Student: The target is thioredoxin domain-containing protein 8 (isoform X3) from Diprotodontia, and the binder is a 71-residue minibinder.

Target sequence: MQSIKNMREFENFLKNAGSKLVVVDFSAKWCGPCKRIGPVVHEMAMRYENVVFANVDVDVAAEVACSCQVKAMPTFQMYKESRKVNEYIEWEQPGGY

Starting design: MSDLKARIIKLSLEAMMLKNTTISPEDIKIIKDGLSEIAYLKKNIKKEDKKYISERLDAIEKTLNEIKAQQ

The predicted pose of the binder on its target:
């Protein structure tokens, strides 16, 4: 699973995925739930070979998180052909991003 | 976040991935296992979590059933 550090890496990652589904995991080091879900996401990345996974640390790549309108963590966004096709947002807890 | 939230996130991600990929025979087992997990979680929801979790599980279940019906 690749760590995305800036907008150029993000755009290149989406382009390089071709026709495969891309799952982007938006997380932060201070996000306890993100740490607990991390092993689950890692297992899924290994299991679903036809899906490409990336991680965005919102404190490292704030521009990417902002551009993707991430409001809460963990957030997962799915892309096909460089277009967002689905999204999971942390449920109705306050304190978004 | 508890083990319950992690299990729900996994179910949600699996459902969304299956919705956006071509379904293989192996994916049918994943769908069936997911529906069984949802049934288990619904039976074992703590009172304090019930309203929030039930809505999440209902949405996932609907997605998995729709995918299954297309097979």
């Amino acid at each position: 699973m690749q760590s995305i550090k800036n907008m150029r890496e993000f755009e290149n990652f989406l382009k390089n995925a071709g026709s495969k589904l891309v799952v982007v995991d938006f997380s932060a080091k201070w996000c306890g739930p993100c740490k607990r879900i991390g092993p689950v996401v890692h297992e899924m990345a290994m299991r679903y070979e036809n899906v490409v996974f990336a991680n965005v640390d919102v404190d490292v790549a704030a521009e990417v998180a902002c551009s993707c309108q991430v409001k809460a963590m963990p957030t997962f966004q799915m892309y096909k052909e460089s277009r967002k096709v689905n999204e999971y947002i942390e449920w109705e807890q306050p304190g978004g991003y | 976040m508890s083990d319950l939230k992690a299990r729900i996130i996994k179910l949600s991600l699996e459902a969304m991935m299956l919705k956006n990929t071509t379904i293989s025979p192996e994916d049918i087992k994943i769908i069936k296992d997911g529906l069984s997990e949802i049934a288990y979680l619904k039976k074992n929801i703590k009172k304090e979590d019930k309203k929030y979790i039930s809505e999440r599980l209902d949405a996932i279940e609907k997605t998995l059933n729709e995918i299954k019906a297309q097979q």

How does the binder sit?

Tutor: Structures and binding outcomes here are all computed, never measured. The binder's first helix lays I9, L13, M16 and M17 on a largely hydrophobic surface that includes target L21, I37, M44, F76, M78 and Y88. Its second helix reaches target Y48, and its third meets target W91.

Student: Take K5E/L13P/N20Q. Binder K5 touches target W91, L13 lies against target M44 and F76, and N20 touches target L21 and makes a backbone hydrogen bond with target K80. Is binding preserved?

Tutor: No, predicted binding is greatly reduced, with no reliable pose. Proline probably disrupts the helix, though the charge reversal may contribute.

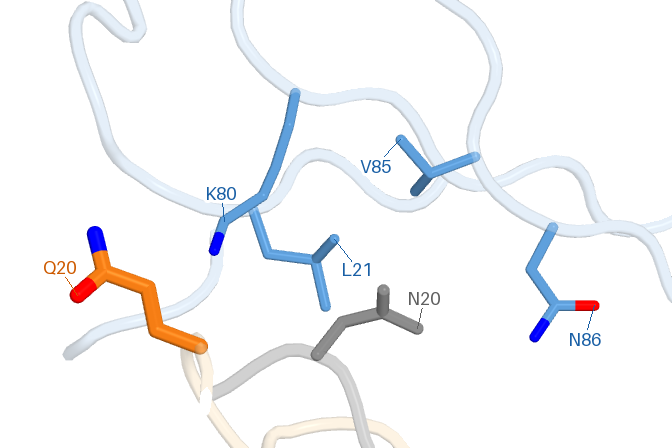
N20Q near target L21 and K80, with the mutant laid onto the earlier pose; old side chains are gray, new ones orange and target residues blue. The close-ups each come from a single predicted structure, whose polar contacts are dashed; a bond that most other predictions lack is treated as absent in the text.

Student: In I8L/K10R/N20Q/R56E, binder I8 starts against target W91, K10 by target V40 and R47, and R56 hydrogen-bonded to the target's I89 backbone. Is this a poorer binder?

Tutor: No, it is predicted to be equivalent, so the starting design stays. R10 forms a salt bridge with target E43, Q20 reaches target V85, and L8 and E56 touch target W91. N20Q thus seems an unlikely cause of the previous collapse.

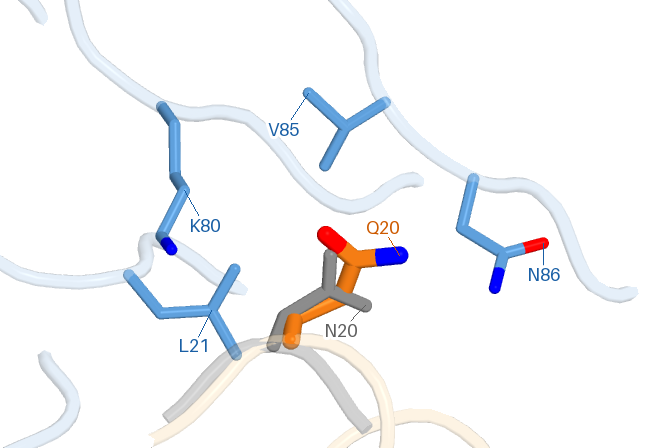
N20Q with target L21, K80, V85 and N86.

Student: How does K10E/M16K/M17A/N20Q rank? Binder M16 contacts target M78, N86 and Y88, while M17 nestles among target L21, V23, M44, Y48, V51, F53 and M78.

Tutor: Below the starting design in predicted binding. A17 only grazes target L21 and M78, probably leaving a hydrophobic pocket empty. But K16, although hydrogen-bonded to target N86, brings charge beside that pocket, and E10 approaches the like charge of target E43, so blame may be shared.

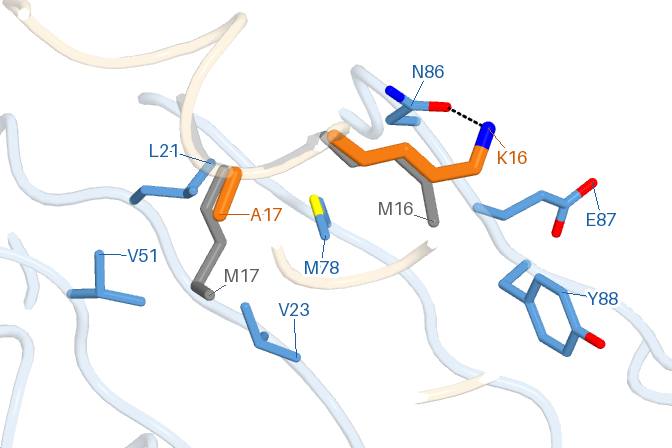
M16K and M17A with target residues including L21, V23, M78 and Y88.

Student: What does A6R/I9M/Y52E do? Binder A6 brushes target I37, I9 contacts target I37, F76 and Y88, and Y52 rests on target W91.

Tutor: Predicted binding is essentially unchanged, and the mutant is not kept. R6 reaches target V40, M9 trades target F76 for P74 and E90, and E52 still touches target W91. Position 9 seems to accept another hydrophobic shape.

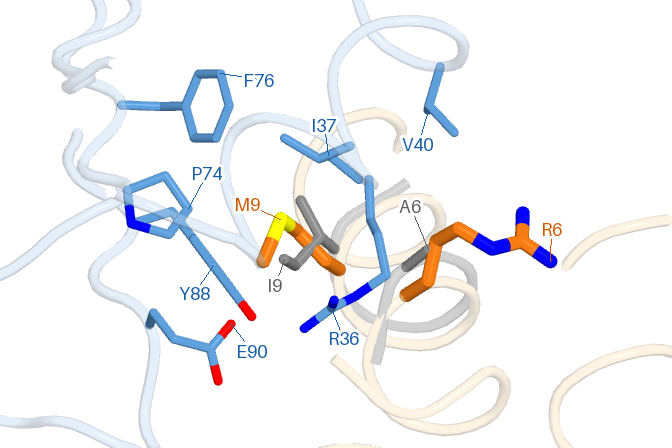
I9M and A6R with target residues including I37, V40, P74 and F76.

Student: Does binding survive M16F/N20D/T21I? Binder M16 lies on target M78, N86 and Y88, and both N20 and T21 touch target L21.

Tutor: It is predicted to be reduced. F16 and D20 keep the old partners, but I21 leaves target L21, and binder M17 loses target M78. The rigid ring may crowd its neighbor, though no mutation is isolated.

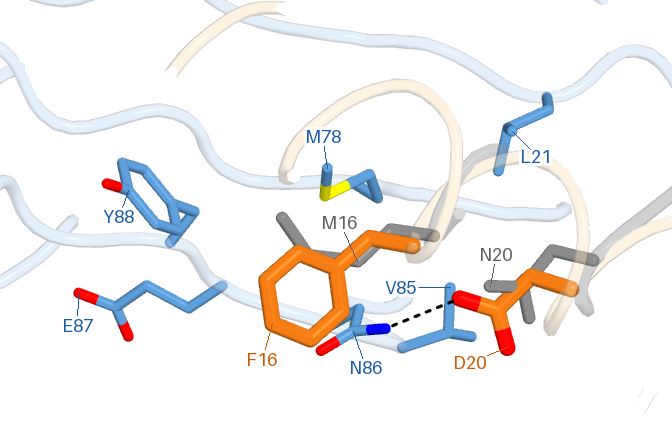
M16F and N20D with target residues including L21, M78, N86 and Y88.

Student: Is K5G/I9V/K10E/L13S a poorer binder? These positions face target W91, I37, V40 and M44, respectively, with I9 and L13 sharing target F76.

Tutor: Yes, far poorer in the prediction, with no dependable pose. Serine removes hydrophobic bulk from the middle of the interface, and glycine can loosen a helix. Both replacements of L13 accompany a collapse, but binder K5 also changes each time.

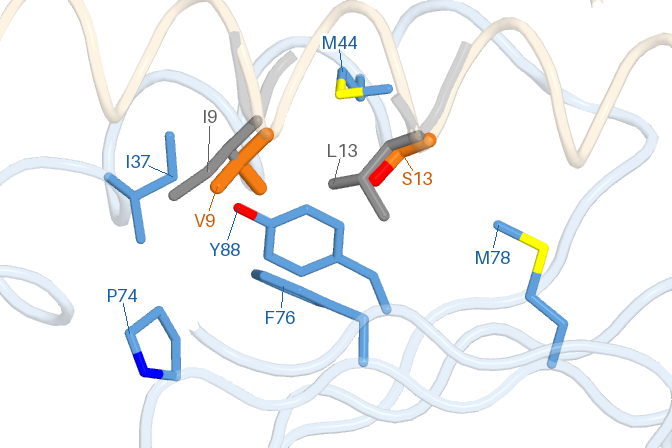
I9V and L13S near target I37, M44 and F76, with the mutant laid onto the earlier pose.

Student: Where does M1L/A6L/S12F/M16L rank? Binder M1 has no stable partner, A6 skims target I37, S12 touches target Y88, and M16 spans target M78, N86 and Y88.

Tutor: Level with the starting design in predicted binding, so it is set aside. L1 reaches target P33, R36 and E90, and L6 meets target R36 and I37. F12 covers target M78 and Y88, perhaps compensating as L16 shifts to target L21 and M78.

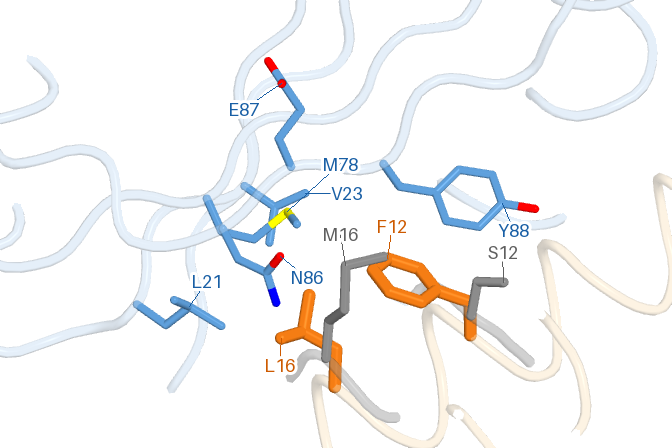
M16L and S12F with target residues including L21, M78 and Y88.

Student: What is the effect of N20M/T21V/R56H? Binder N20 and T21 adjoin target L21, and R56 bonds to the target's I89 backbone.

Tutor: Computed binding is about unchanged, so again nothing carries forward. M20 adds target V85, V21 only skims target L21 and V51, and H56 grazes target W91. The R56 hydrogen bond appears dispensable.

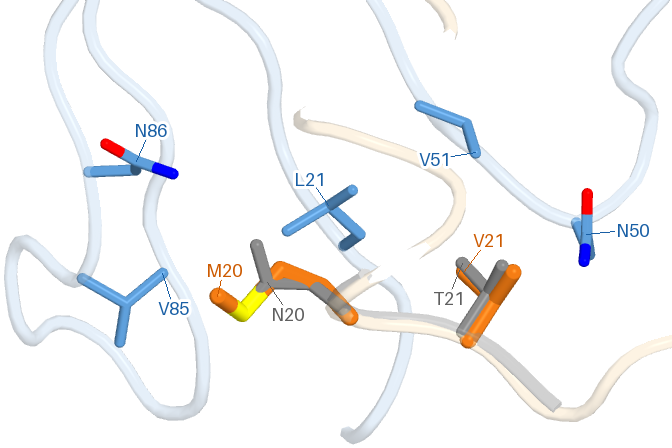
N20M and T21V with target residues including L21, V51 and V85.

Student: Is binding preserved in S12T/E14M/M17I/R56K? Binder S12 touches target Y88, E14 hydrogen-bonds to target Y48, M17 fills its pocket, and R56 reaches target I89.

Tutor: Yes, essentially preserved in the prediction, though the starting design stays. T12 keeps its partner, M14 loses the hydrogen bond, K56 disengages, and I17 holds only target L21 and Y48. The contacts don't explain this tolerance well; perhaps isoleucine supplies enough hydrophobic bulk where alanine does not.

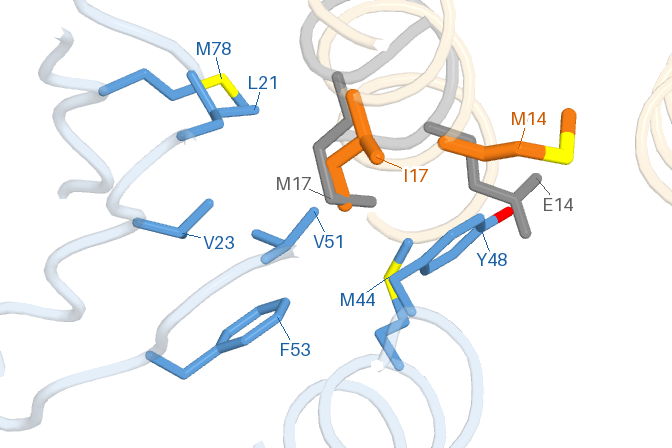
M17I and E14M with target residues including L21, V23, M44 and Y48.

Student: Is N20E/I30T/E48K a poorer binder? Binder N20 sits by target L21 and K80, I30 leans on target Y48, and binder E48 has no lasting contact.

Tutor: No, it is predicted to bind better and becomes the best design so far. E20 keeps the backbone bond, adds a salt bridge with target K80 and reaches target V85. T30 hydrogen-bonds to target R47, while K48 stays clear. Either new polar interaction could help.

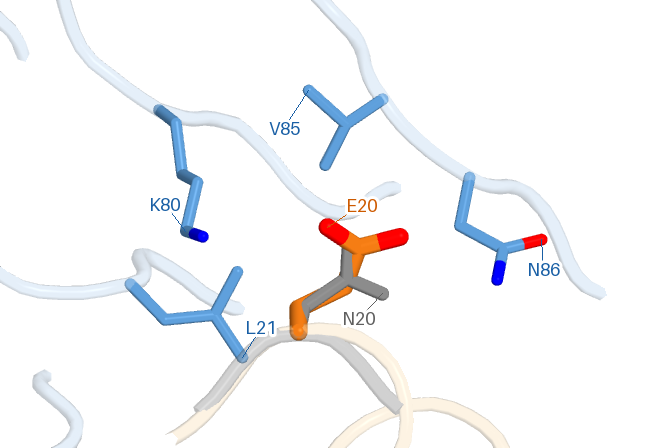
N20E with target L21, K80, V85 and N86.

Student: Building on that, how does K5R/S12T/L18F/I38V rank? Binder K5 now forms a salt bridge with target E90, S12 touches target Y88, and L18 and I38 have no steady partners.

Tutor: Above the best design so far in predicted binding, so all four carry forward. R5 keeps the bridge and adds target P33 and W91, despite nearing positive target R36. F18 meets target Y48, T12 keeps Y88, and V38 stays away. Arginine's reach and the new aromatic contact are plausible contributors.

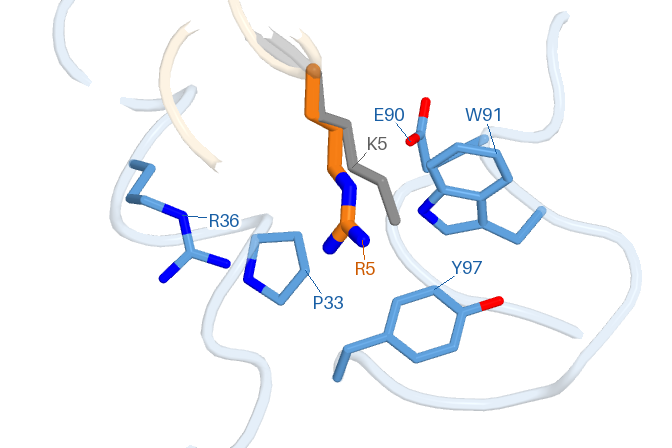
K5R with target residues including P33, R36, E90 and W91.

Student: What does R5V/F18I/E20F do? Binder R5 and E20 pair with target E90 and K80, and F18 rests on target Y48.

Tutor: Predicted binding decreases sharply. V5 scarcely reaches target E90, and I18 leaves the target. F20 touches target L21, V85 and N86 but cannot form a salt bridge. Losing both bridges and the aromatic contact together probably accounts for the drop.

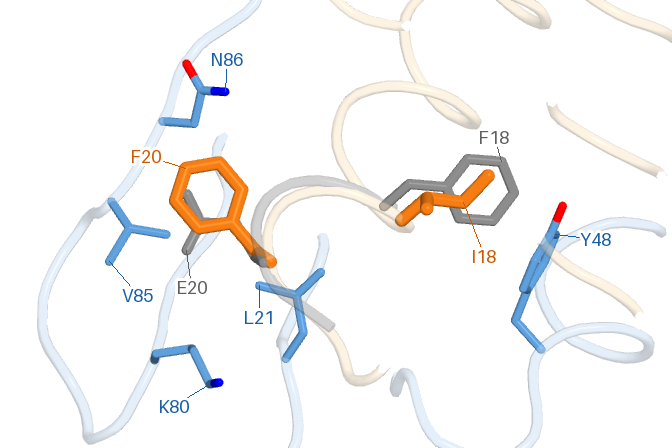
E20F and F18I with target residues including L21, Y48, K80 and V85.

Student: Is binding preserved with K10R/E20D/D27E? Binder K10 touches target V40, E20 contacts target L21, V85 and K80, and D27 brushes target Y48.

Tutor: No, it is predicted to fall steeply. R10 adds target M44, and E27 disengages. D20 hydrogen-bonds to target N86 but loses the salt bridge and the contacts with target L21 and V85. Since K10R is tolerated in an earlier mutant, aspartate's shorter reach is the likelier cause.

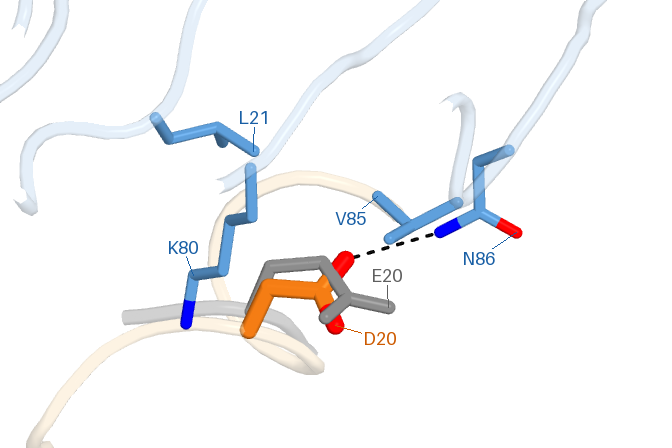
E20D with target L21, K80, V85 and N86.

Student: Is I9V/E20Y/K42R a poorer binder? Binder I9 contacts target I37, F76, Y88 and E90, E20 bridges to target K80, and K42 has no regular partner.

Tutor: No, it is modelled as a better binder and becomes the best design so far. V9 keeps the same partners, and R42 stays clear. Y20 gives up the salt bridge but lies against target L21, V85 and N86, hydrogen-bonding to N86 and the V85 backbone. Those bonds, unavailable to phenylalanine's side chain, may explain the gain. Binder R5 also adds a salt bridge with target E92.

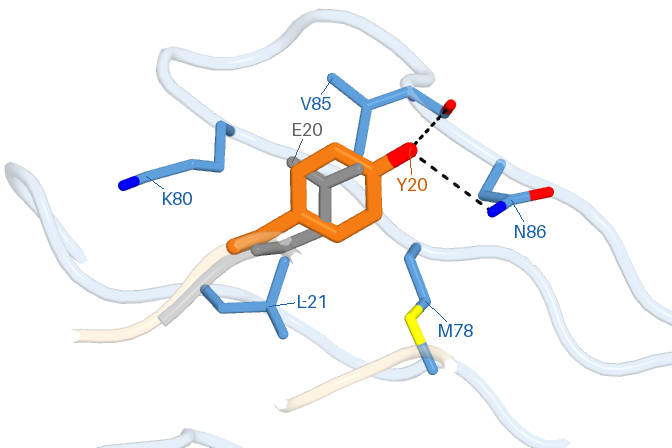
E20Y with target L21, M78, K80, V85 and N86.

Student: How does A6W/M17Y/K19T rank against that? Binder A6 skims target R36, I37 and V40, M17 occupies its pocket, and K19 grazes target N86.

Tutor: Far below in predicted binding. W6 meets target V40, and T19 loses contact. Y17 shifts toward target N50 and V51, abandoning target V23, M44, F53 and M78. Isoleucine loses those too without evident cost, so I suspect tyrosine's bulk and hydroxyl fit poorly, though tryptophan may share the blame.

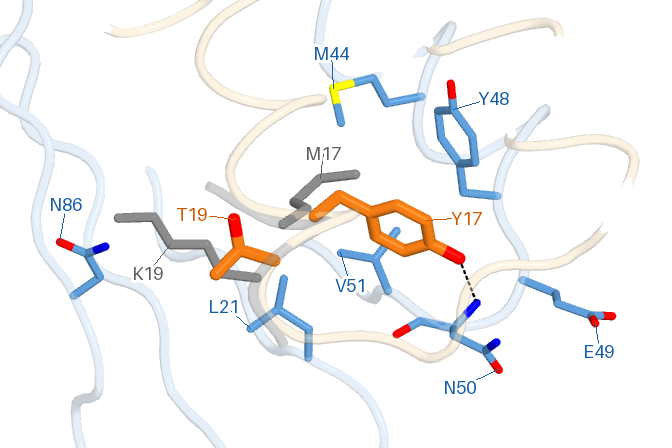
M17Y and K19T with target residues including L21, Y48, N50 and N86.

Student: And the effect of S2Q/E14N/T21S/E55F? Binder E14 touches and hydrogen-bonds to target Y48, T21 touches target L21, and S2 and E55 lack steady partners.

Tutor: A large predicted decrease. N14 keeps only the hydrogen bond, S21 hardly reaches target L21, and Q2 and F55 stay clear. Binder M17 loses target V23 and M78. Asparagine favors helices less than glutamate or methionine does and might unsettle this stretch, but the cause is uncertain.

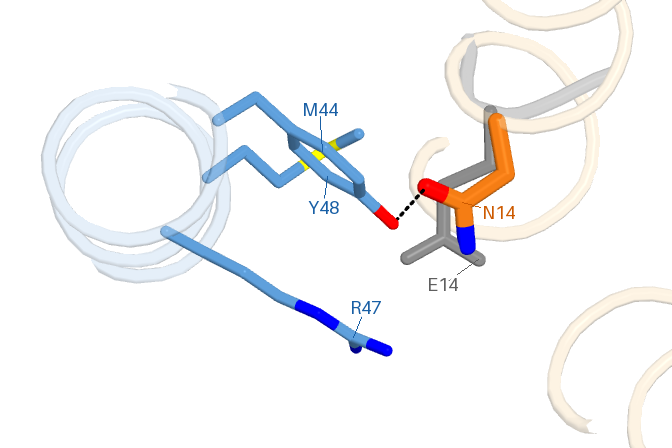
E14N with target M44, R47 and Y48.

Student: Which design comes out best overall?

Tutor: The one carrying K5R/I9V/S12T/L18F/N20Y/I30T/I38V/K42R/E48K. It is predicted to bind far better than the start, with a confidently modelled interface.

Final design: MSDLRARIVKLTLEAMMFKYTTISPEDIKTIKDGLSEVAYLRKNIKKKDKKYISERLDAIEKTLNEIKAQQ

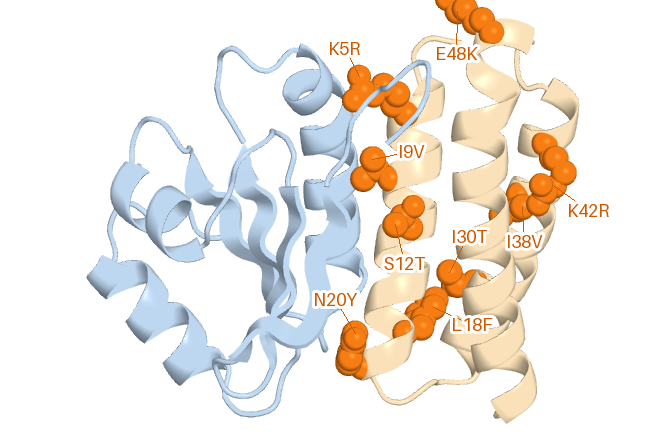
The final complex, with the target pale blue, the binder pale orange and side chains that differ from the start as orange spheres.

Student: What does this target want from a binder?

Tutor: The predictions favor an intact helix with a nonaromatic hydrophobic core: valine or a similar residue at binder position 9, leucine at 13, methionine or leucine at 16, and methionine at 17, where isoleucine is tolerated. These cover target I37, F76, M44, M78 and L21.

Around that core, they favor arginine at binder position 5 for target E90 and E92, phenylalanine at 18 for target Y48, and threonine at 30 for target R47. Position 20 does best with a long side chain that both touches target L21 and V85 and makes polar bonds, as tyrosine and glutamate do.

They disfavor mutants with proline or serine at binder position 13, alanine or tyrosine at 17, aspartate at 20, glutamate at 10, or no positive charge at 5. Because the mutations come in groups, each preference remains an inference.